# Nanobody designs against a bacterial tRNA-binding protein

The target was a bacterial tRNA-binding protein: MASIDDFQALDIRAGTITASKDFPEAVKPAYQLWIDFGEALGQKKSSAQLTDLYTKEELIGKQVLAVVNFPDRQIAGFRSEVLVLGLYSENGVVLIQPDKQIYNGSKLG

The starting nanobody, numbered sequentially along its chain, was: QVQLAESGGGLVQAGGSLRLSCAASGRTSSIFFMGWFRQAPGKERDFVAGINILEGSTYYADSVKGRFTITRDNYKNTLYLQMDSLKPEDTAVYYCKGLYQDESLGRELQVWGQGTLVTVSS

Predicted structure:
């Protein structure tokens, strides 16, 4: 059973995708993403499995939610710093986004 | 609906400058991100520069940082790309992109202009 303390331990923020690249070295199909989380947190990188439903180009400018307080993961030559949140569907991973535009770095609560 | 129209492309010598314009029309108050992309022959369409409308934050591809400047005139609903110190590798068709919230579909959509050609001669 999860507690409110478990929920509060996760630091989840909104950010804007500013760059995306193919990630051919990844075991599962993925993009490399660069995401602006505002001045305090800055730019962070992520490996995200979004290739089924999104093109690289279409992702630029979209806001996403990501966990920013996990340890970094090294995936081949790429350091993934945040975990972008998505929903599993039978057609691929669907992004979770703020319902309205919000400042980068805004905290989920 | 939102429509975008680019202008300002042309032929320029290496080291020169150009200013591209992208006029937005329609339901422009729902636009939350605008940007420039470019496509050289045989290549994918690559991101050049973008602006977040709410914050005014600007973003640049590494290849253009320090040479290109993106700005927006909110009154005219026009996005600009000032391109300085142009190189032959900047030769491409430049496209304006907007992301906007479509209230009737309840989701965000993207819109593109038709493109404007920039040719940089050596």
């Amino acid at each position: 059973m999860a507690s409110i303390d478990d929920f509060q331990a996760l630091d989840i923020r909104a950010g804007t995708i500013t760059a995306s690249k193919d990630f051919p070295e990844a075991v599962k199909p993925a993009y490399q993403l660069w995401i602006d989380f505002g001045e305090a947190l800055g730019q962070k990188k992520s490996s995200a499995q979004l290739t089924d439903l999104y093109t690289k180009e279409e992702l630029i400018g979209k806001q996403v939610l990501a966990v920013v307080n996990f340890p970094d993961r090294q995936i081949a030559g790429f350091r993934s710093e945040v975990l972008v949140l998505g929903l599993y569907s039978e057609n691929g991973v669907v992004l979770i986004q703020p319902d309205k535009q919000i400042y980068n770095g805004s905290k989920l609560g | 609906q939102v429509q975008l129209a680019e202008s300002g492309g042309g032929l320029v010598q290496a080291g020169g400058s150009l200013r591209l314009s992208c006029a937005a029309s329609g339901r422009t108050s729902s636009i939350f991100f605008m940007g420039w992309f470019r496509q050289a022959p045989g290549k994918e369409r690559d991101f050049v520069a973008g602006i977040n409308i709410l914050e005014g934050s600007t973003y640049y591809a590494d290849s253009v940082k320090g040479r290109f400047t993106i700005t927006r005139d909110n009154y005219k609903n026009t996005l600009y790309l000032q391109m300085d110190s142009l190189k032959p590798e900047d030769t491409a068709v430049y496209y304006c992109k907007g992301l906007y919230q479509d209230e009737s579909l309840g989701r965000e959509l993207q819109v593109w202009g038709q493109g404007t050609l920039v040719t940089v001669s050596s």

Every structure and outcome here was computed rather than measured, by predicting complexes and comparing them.

## Design 1: Y59N

The Y59N variant was predicted to bind far less strongly than the starting baseline. In the binder's CDR2, Tyr59 had rested against target Thr18 and Asp36 and hydrogen-bonded to Asp36 and Asn104. With asparagine, the binder could not be placed reliably, perhaps because the short side chain could not span that surface.

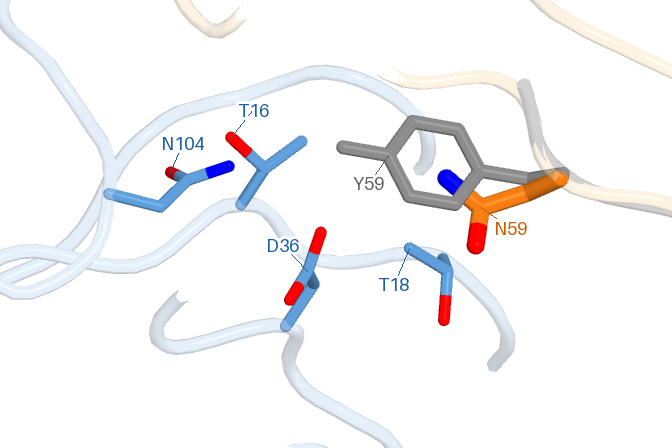
Y59N laid onto the earlier pose, with the old side chain gray, the new one orange, and target Thr16, Thr18, Asp36 and Asn104 blue. Dashes in these pictures mark polar contacts in a single prediction; the text counts only contacts that most of the models share.

## Design 2: S57K and Q101N

With S57K and Q101N, predicted affinity rose, and the pair entered the baseline. In CDR2, Ser57 had only grazed target Asp36, whereas Lys57 formed a salt bridge with it. In CDR3, residue 101 traded a faint contact with target Asp99 for one with target Gln101. The salt bridge seemed the likelier cause, though neither edit was tested alone.

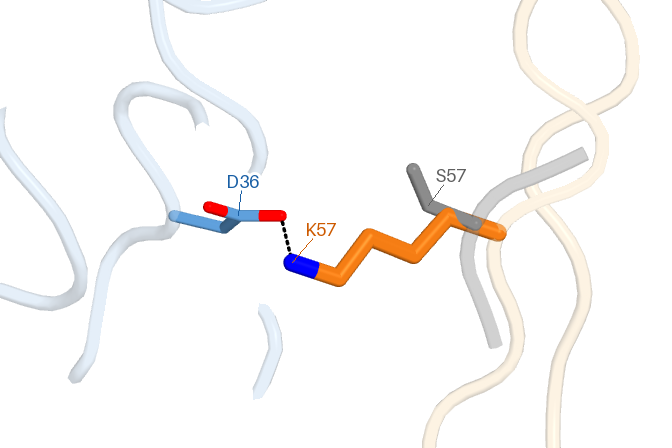
S57K beside target Asp36.

## Design 3: F33Y

Given F33Y, the model expected diminished binding, so the baseline stood. Phe33 in CDR1 had covered target Ile60 and Gly61, but tyrosine kept only Gly61. Its added hydroxyl may have suited this nonpolar patch poorly.

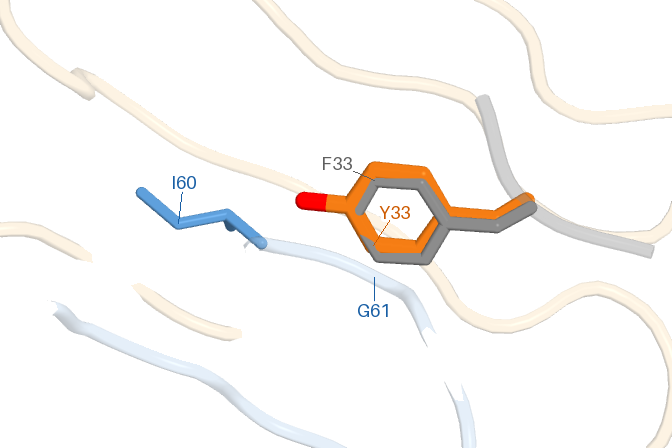
F33Y beside target Ile60 and Gly61.

## Design 4: E108H

In a word, the prediction for E108H was neutral, and the edit was not kept. Glu108 in CDR3 had made a salt bridge with target Lys62 and a hydrogen bond to target Gln97, while histidine only brushed them. A new hydrogen bond from the binder's Leu54 backbone to target Gln101 may have offset the loss.

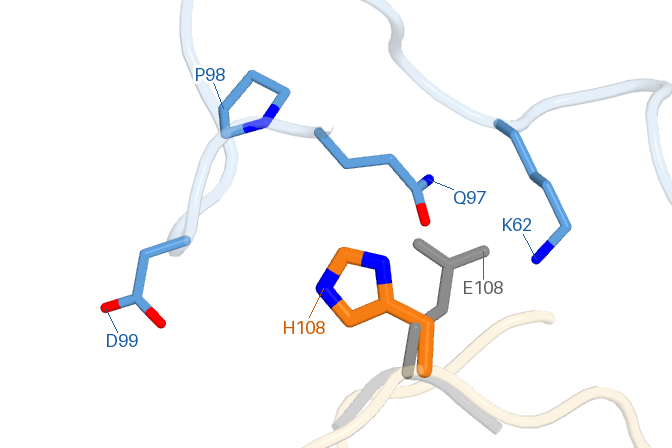
E108H among target Lys62, Gln97, Pro98 and Asp99.

## Design 5: L54G

Introducing L54G was predicted to weaken binding greatly, and it was dropped. Leu54 in CDR2 had nestled against target Gln101, Ile102 and Tyr103. Glycine removed that hydrophobic side chain and may also have loosened the loop, and no dependable complex emerged.

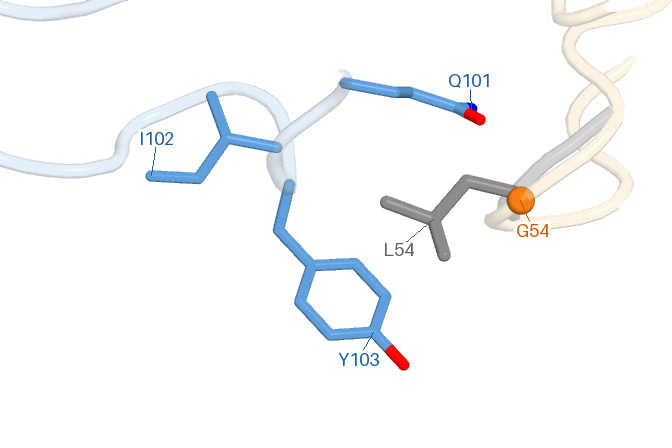
L54G beside target Gln101, Ile102 and Tyr103.

## Design 6: E55G and E108D

Computed affinity following E55G and E108D turned out lower, and neither was kept. In CDR2, Gly55 ended a likely repulsion from target Asp36, but gave up packing against target Tyr103 and Asn104 and a hydrogen bond to the Asn104 backbone. The binder's shorter Asp108 retained its charge yet scarcely reached target Lys62 and Gln97. Either loss could have been responsible.

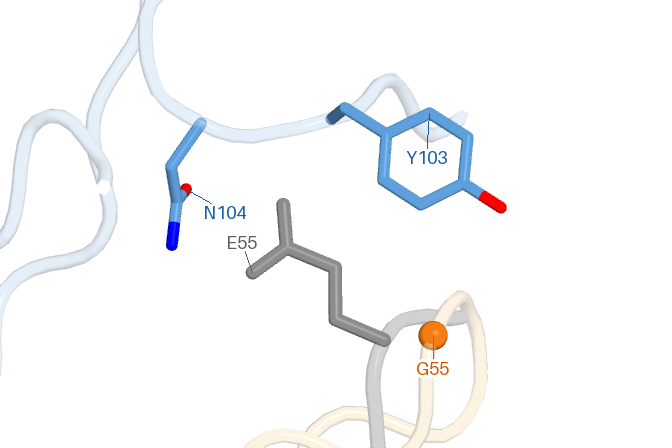
E55G beside target Tyr103 and Asn104.

## Design 7: L54V

The L54V variant was expected to bind much less strongly, so the binder kept Leu54. Valine still met target Gln101 and Tyr103 but lost Ile102. Together with the glycine result, this suggested that the site needed leucine's reach as well as its hydrophobicity.

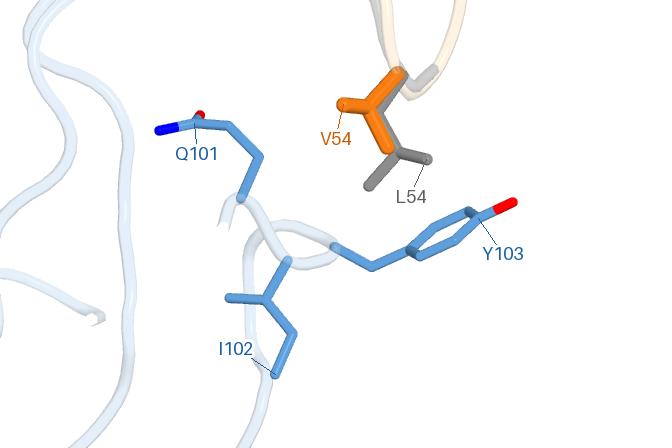
L54V beside target Gln101, Ile102 and Tyr103.

## Design 8: Y59T

With Y59T, modelled affinity fell sharply, and the baseline stood. Binder Tyr59 had lain across target Thr18 and Asp36, hydrogen-bonding to the latter. Threonine, like asparagine, gave no trustworthy placement, so a small polar group apparently could not replace a ring tipped with a hydroxyl.

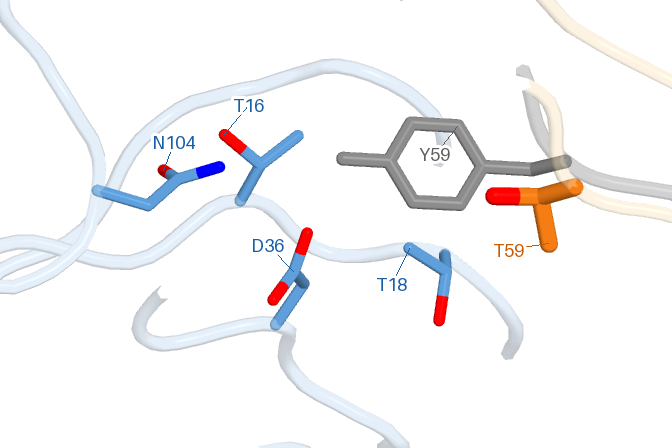
Y59T near target Thr16, Thr18, Asp36 and Asn104.

## Design 9: F33Y and N101M

Given F33Y and N101M, the model expected greatly diminished binding, and both were discarded. Binder Phe33 had sat on target Ile60 and Gly61, while binder Asn101 had hardly met target Gln101. F33Y alone had cost less, which suggested that methionine added to the harm, but the complex was too uncertain to show how.

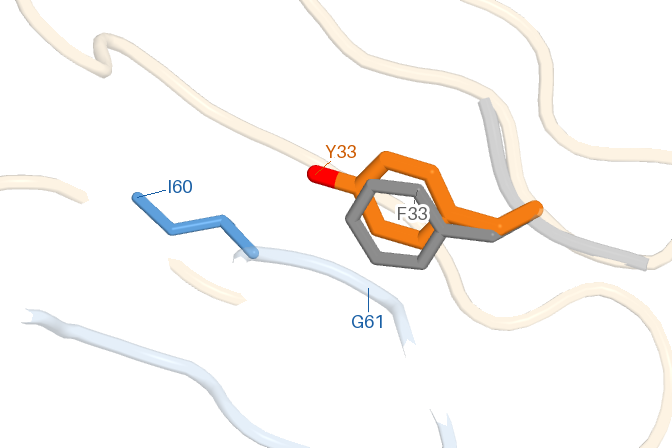
F33Y laid onto the earlier pose beside target Ile60 and Gly61.

## Design 10: N52Q

The one-word prediction for N52Q was better, and it joined the baseline. This CDR2 residue skimmed target Thr16 and Gln63 both before and after, and the longer amide swapped a marginal contact with target Asn104 for one with Ile102. These contacts did not explain the gain.

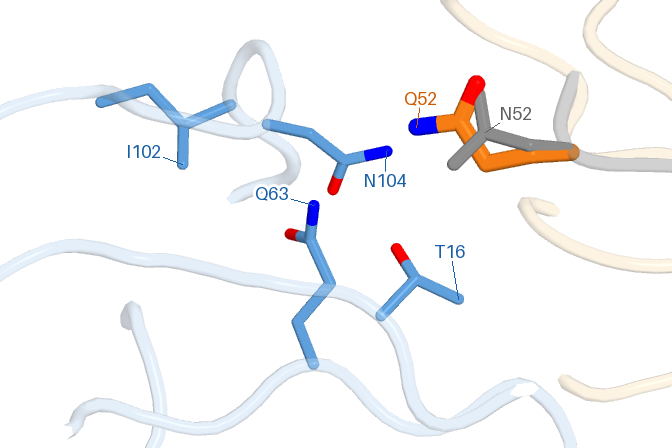
N52Q among target Thr16, Gln63, Ile102 and Asn104.

## Design 11: L99Q

Introducing L99Q was predicted to improve binding, and it was carried forward. Leu99 in CDR3 had leaned on target Gly61 and Lys62. Glutamine stayed against Gly61 and hydrogen-bonded to the target's Ile60 backbone, suggesting that an amide suited this exposed main chain. Binder Glu108 also gained packing against target Lys62, and binder Gln110 a hydrogen bond to the target's Glu58 backbone.

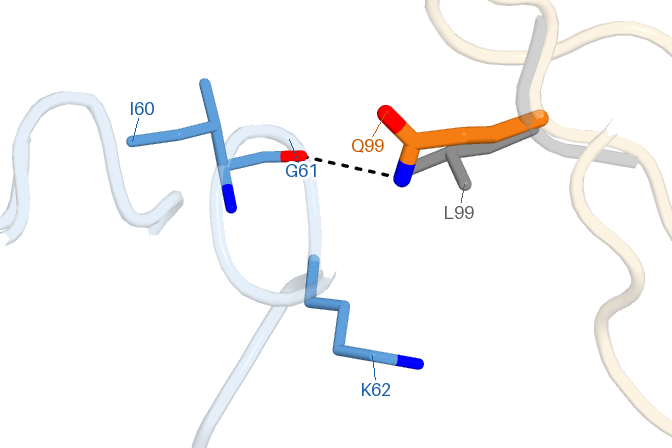
L99Q beside target Ile60, Gly61 and Lys62.

## Design 12: F32N and E108Y

Predicted affinity following F32N and E108Y came out far lower, and neither was kept. In CDR1, Asn32 still contacted target Gln101, as phenylalanine had. Binder Tyr108 lost the salt bridge to target Lys62 and instead hydrogen-bonded to the backbone of target Pro98 and Asp99. Binder Glu55 and Gln99 lost their bonds to target Asn104 and Ile60, respectively. The two edits' effects could not be separated.

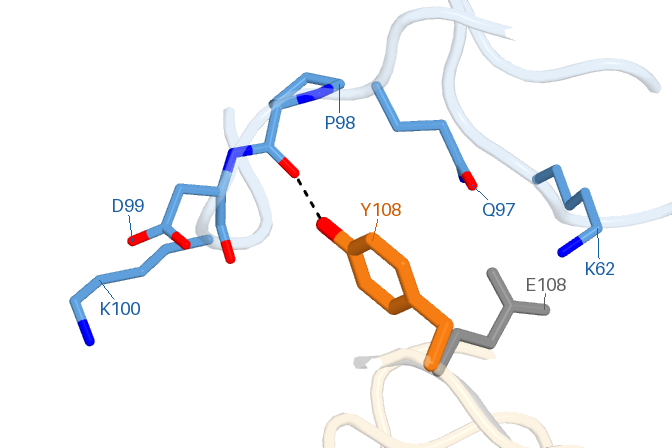
E108Y among target Lys62, Gln97, Pro98, Asp99 and Lys100.

## Design 13: E108S

The E108S variant was predicted to bind far less strongly and was dropped. Serine hydrogen-bonded to target Lys62 and Gln97 but could not form the salt bridge. Binder Glu55, Gln99 and Gln110 also lost bonds to the target backbone. Since histidine had been tolerated on an earlier baseline, this wider disturbance may have mattered more than charge alone.

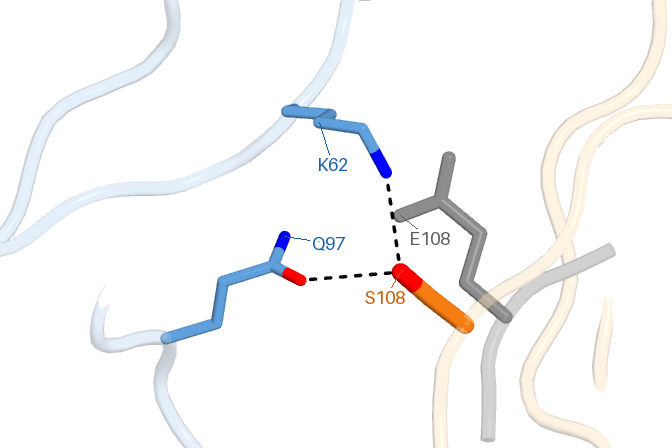
E108S beside target Lys62 and Gln97.

## Design 14: F32I

With F32I, computed affinity stayed about where it was, and the baseline kept Phe32. Isoleucine lay against target Gln101 as the ring had, while hydrogen bonds elsewhere rearranged. An aromatic side chain therefore seemed dispensable here.

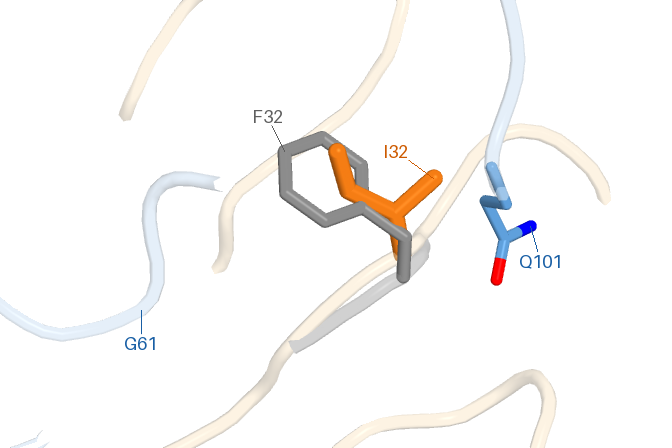
F32I near target Gly61 and Gln101.

## Design 15: F32Y and F33K

Given F32Y and F33K, the model expected much poorer binding, and both were discarded. The two CDR1 phenylalanines had covered target Gln101, Ile60 and Gly61, and the variant found no convincing fit. A charged lysine beside nonpolar Ile60 was a plausible cause, though tyrosine could also have contributed.

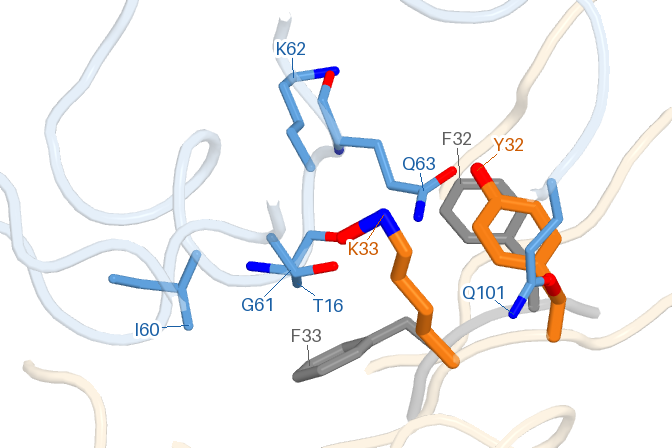
F33K and F32Y near target Ile60, Gly61, Lys62 and Gln101.

## Design 16: F32Y and Q110Y

Summed up briefly, the prediction for F32Y with Q110Y was far worse, leaving the baseline unchanged. Binder Tyr32 still met target Gln101. In CDR3, Tyr110 stayed against target Glu58 but lacked glutamine's hydrogen bond to its backbone, and binder Glu55 lost its bond to target Asn104. Those losses may have mattered, but neither edit was isolated.

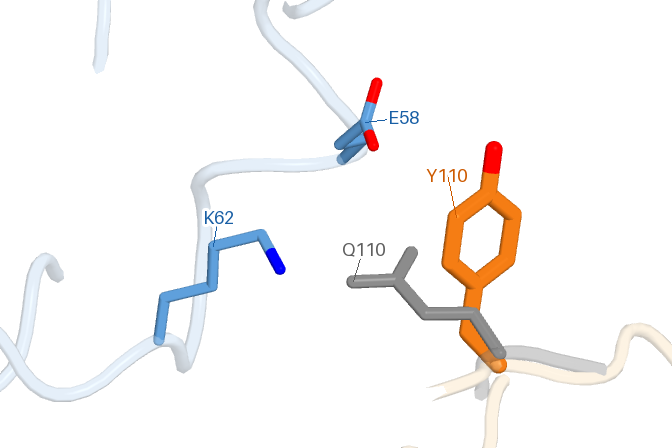
Q110Y beside target Glu58 and Lys62.

## Design 17: K97R

Introducing K97R was predicted to leave binding about the same, so it was not adopted. Like Lys97 in CDR3, arginine hydrogen-bonded to the backbone of target Glu57 and Ile60, apparently filling the same role. Binder Arg45 gained a salt bridge to target Glu57, while binder Phe33 lost its packing against Ile60.

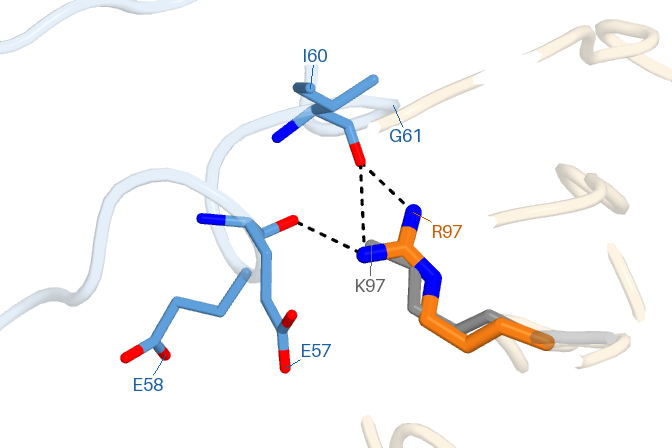
K97R among target Glu57, Glu58, Ile60 and Gly61.

## Design 18: K97L

Modelled affinity following K97L turned out far lower, and the binder kept Lys97. Leucine's side chain could not hydrogen-bond to the backbone of target Glu57 and Ile60, and it only grazed Ile60. Alongside the arginine result, this pointed to a need for a long, positively charged hydrogen-bond donor.

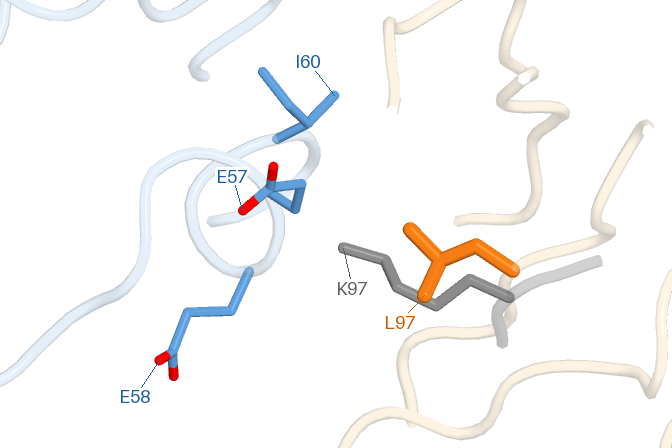
K97L beside target Glu57, Glu58 and Ile60.

## The final design

The best design was Design 11, carrying S57K, Q101N, N52Q and L99Q. It was predicted to bind far better than the start, with a confidently modelled interface.

Its sequence was: QVQLAESGGGLVQAGGSLRLSCAASGRTSSIFFMGWFRQAPGKERDFVAGIQILEGKTYYADSVKGRFTITRDNYKNTLYLQMDSLKPEDTAVYYCKGQYNDESLGRELQVWGQGTLVTVSS

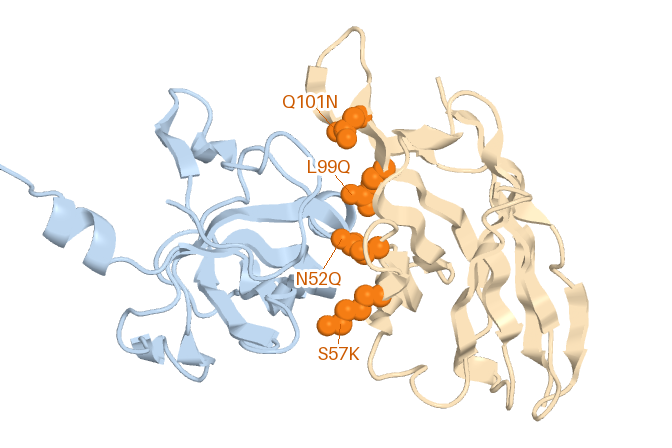
The whole final complex, with the target pale blue, the binder pale orange and side chains that differ from the start as orange spheres.

## What the predictions favored

In CDR2, the predictions favored Leu54 reaching target Gln101 through Tyr103, and Tyr59 spanning target Thr18 and Asp36. Binder Lys57 beside that aspartate belonged to a favorable pair of edits, and binder Gln52 helped for unclear reasons.

Around target Glu57 through Gly61, they favored a nonpolar ring at binder position 33 and donors to the target backbone: lysine or arginine at 97, glutamine at 99 and possibly glutamine at 110. Framework Phe37, Phe47 and Trp112 also packed there but were never varied. Binder Glu108, paired with target Lys62, was never bettered, and binder position 32 accepted either phenylalanine or isoleucine.

The predictions argued against shortening binder residues 54 or 59, adding a hydroxyl at 33, placing leucine at 97, or trimming 108 to serine.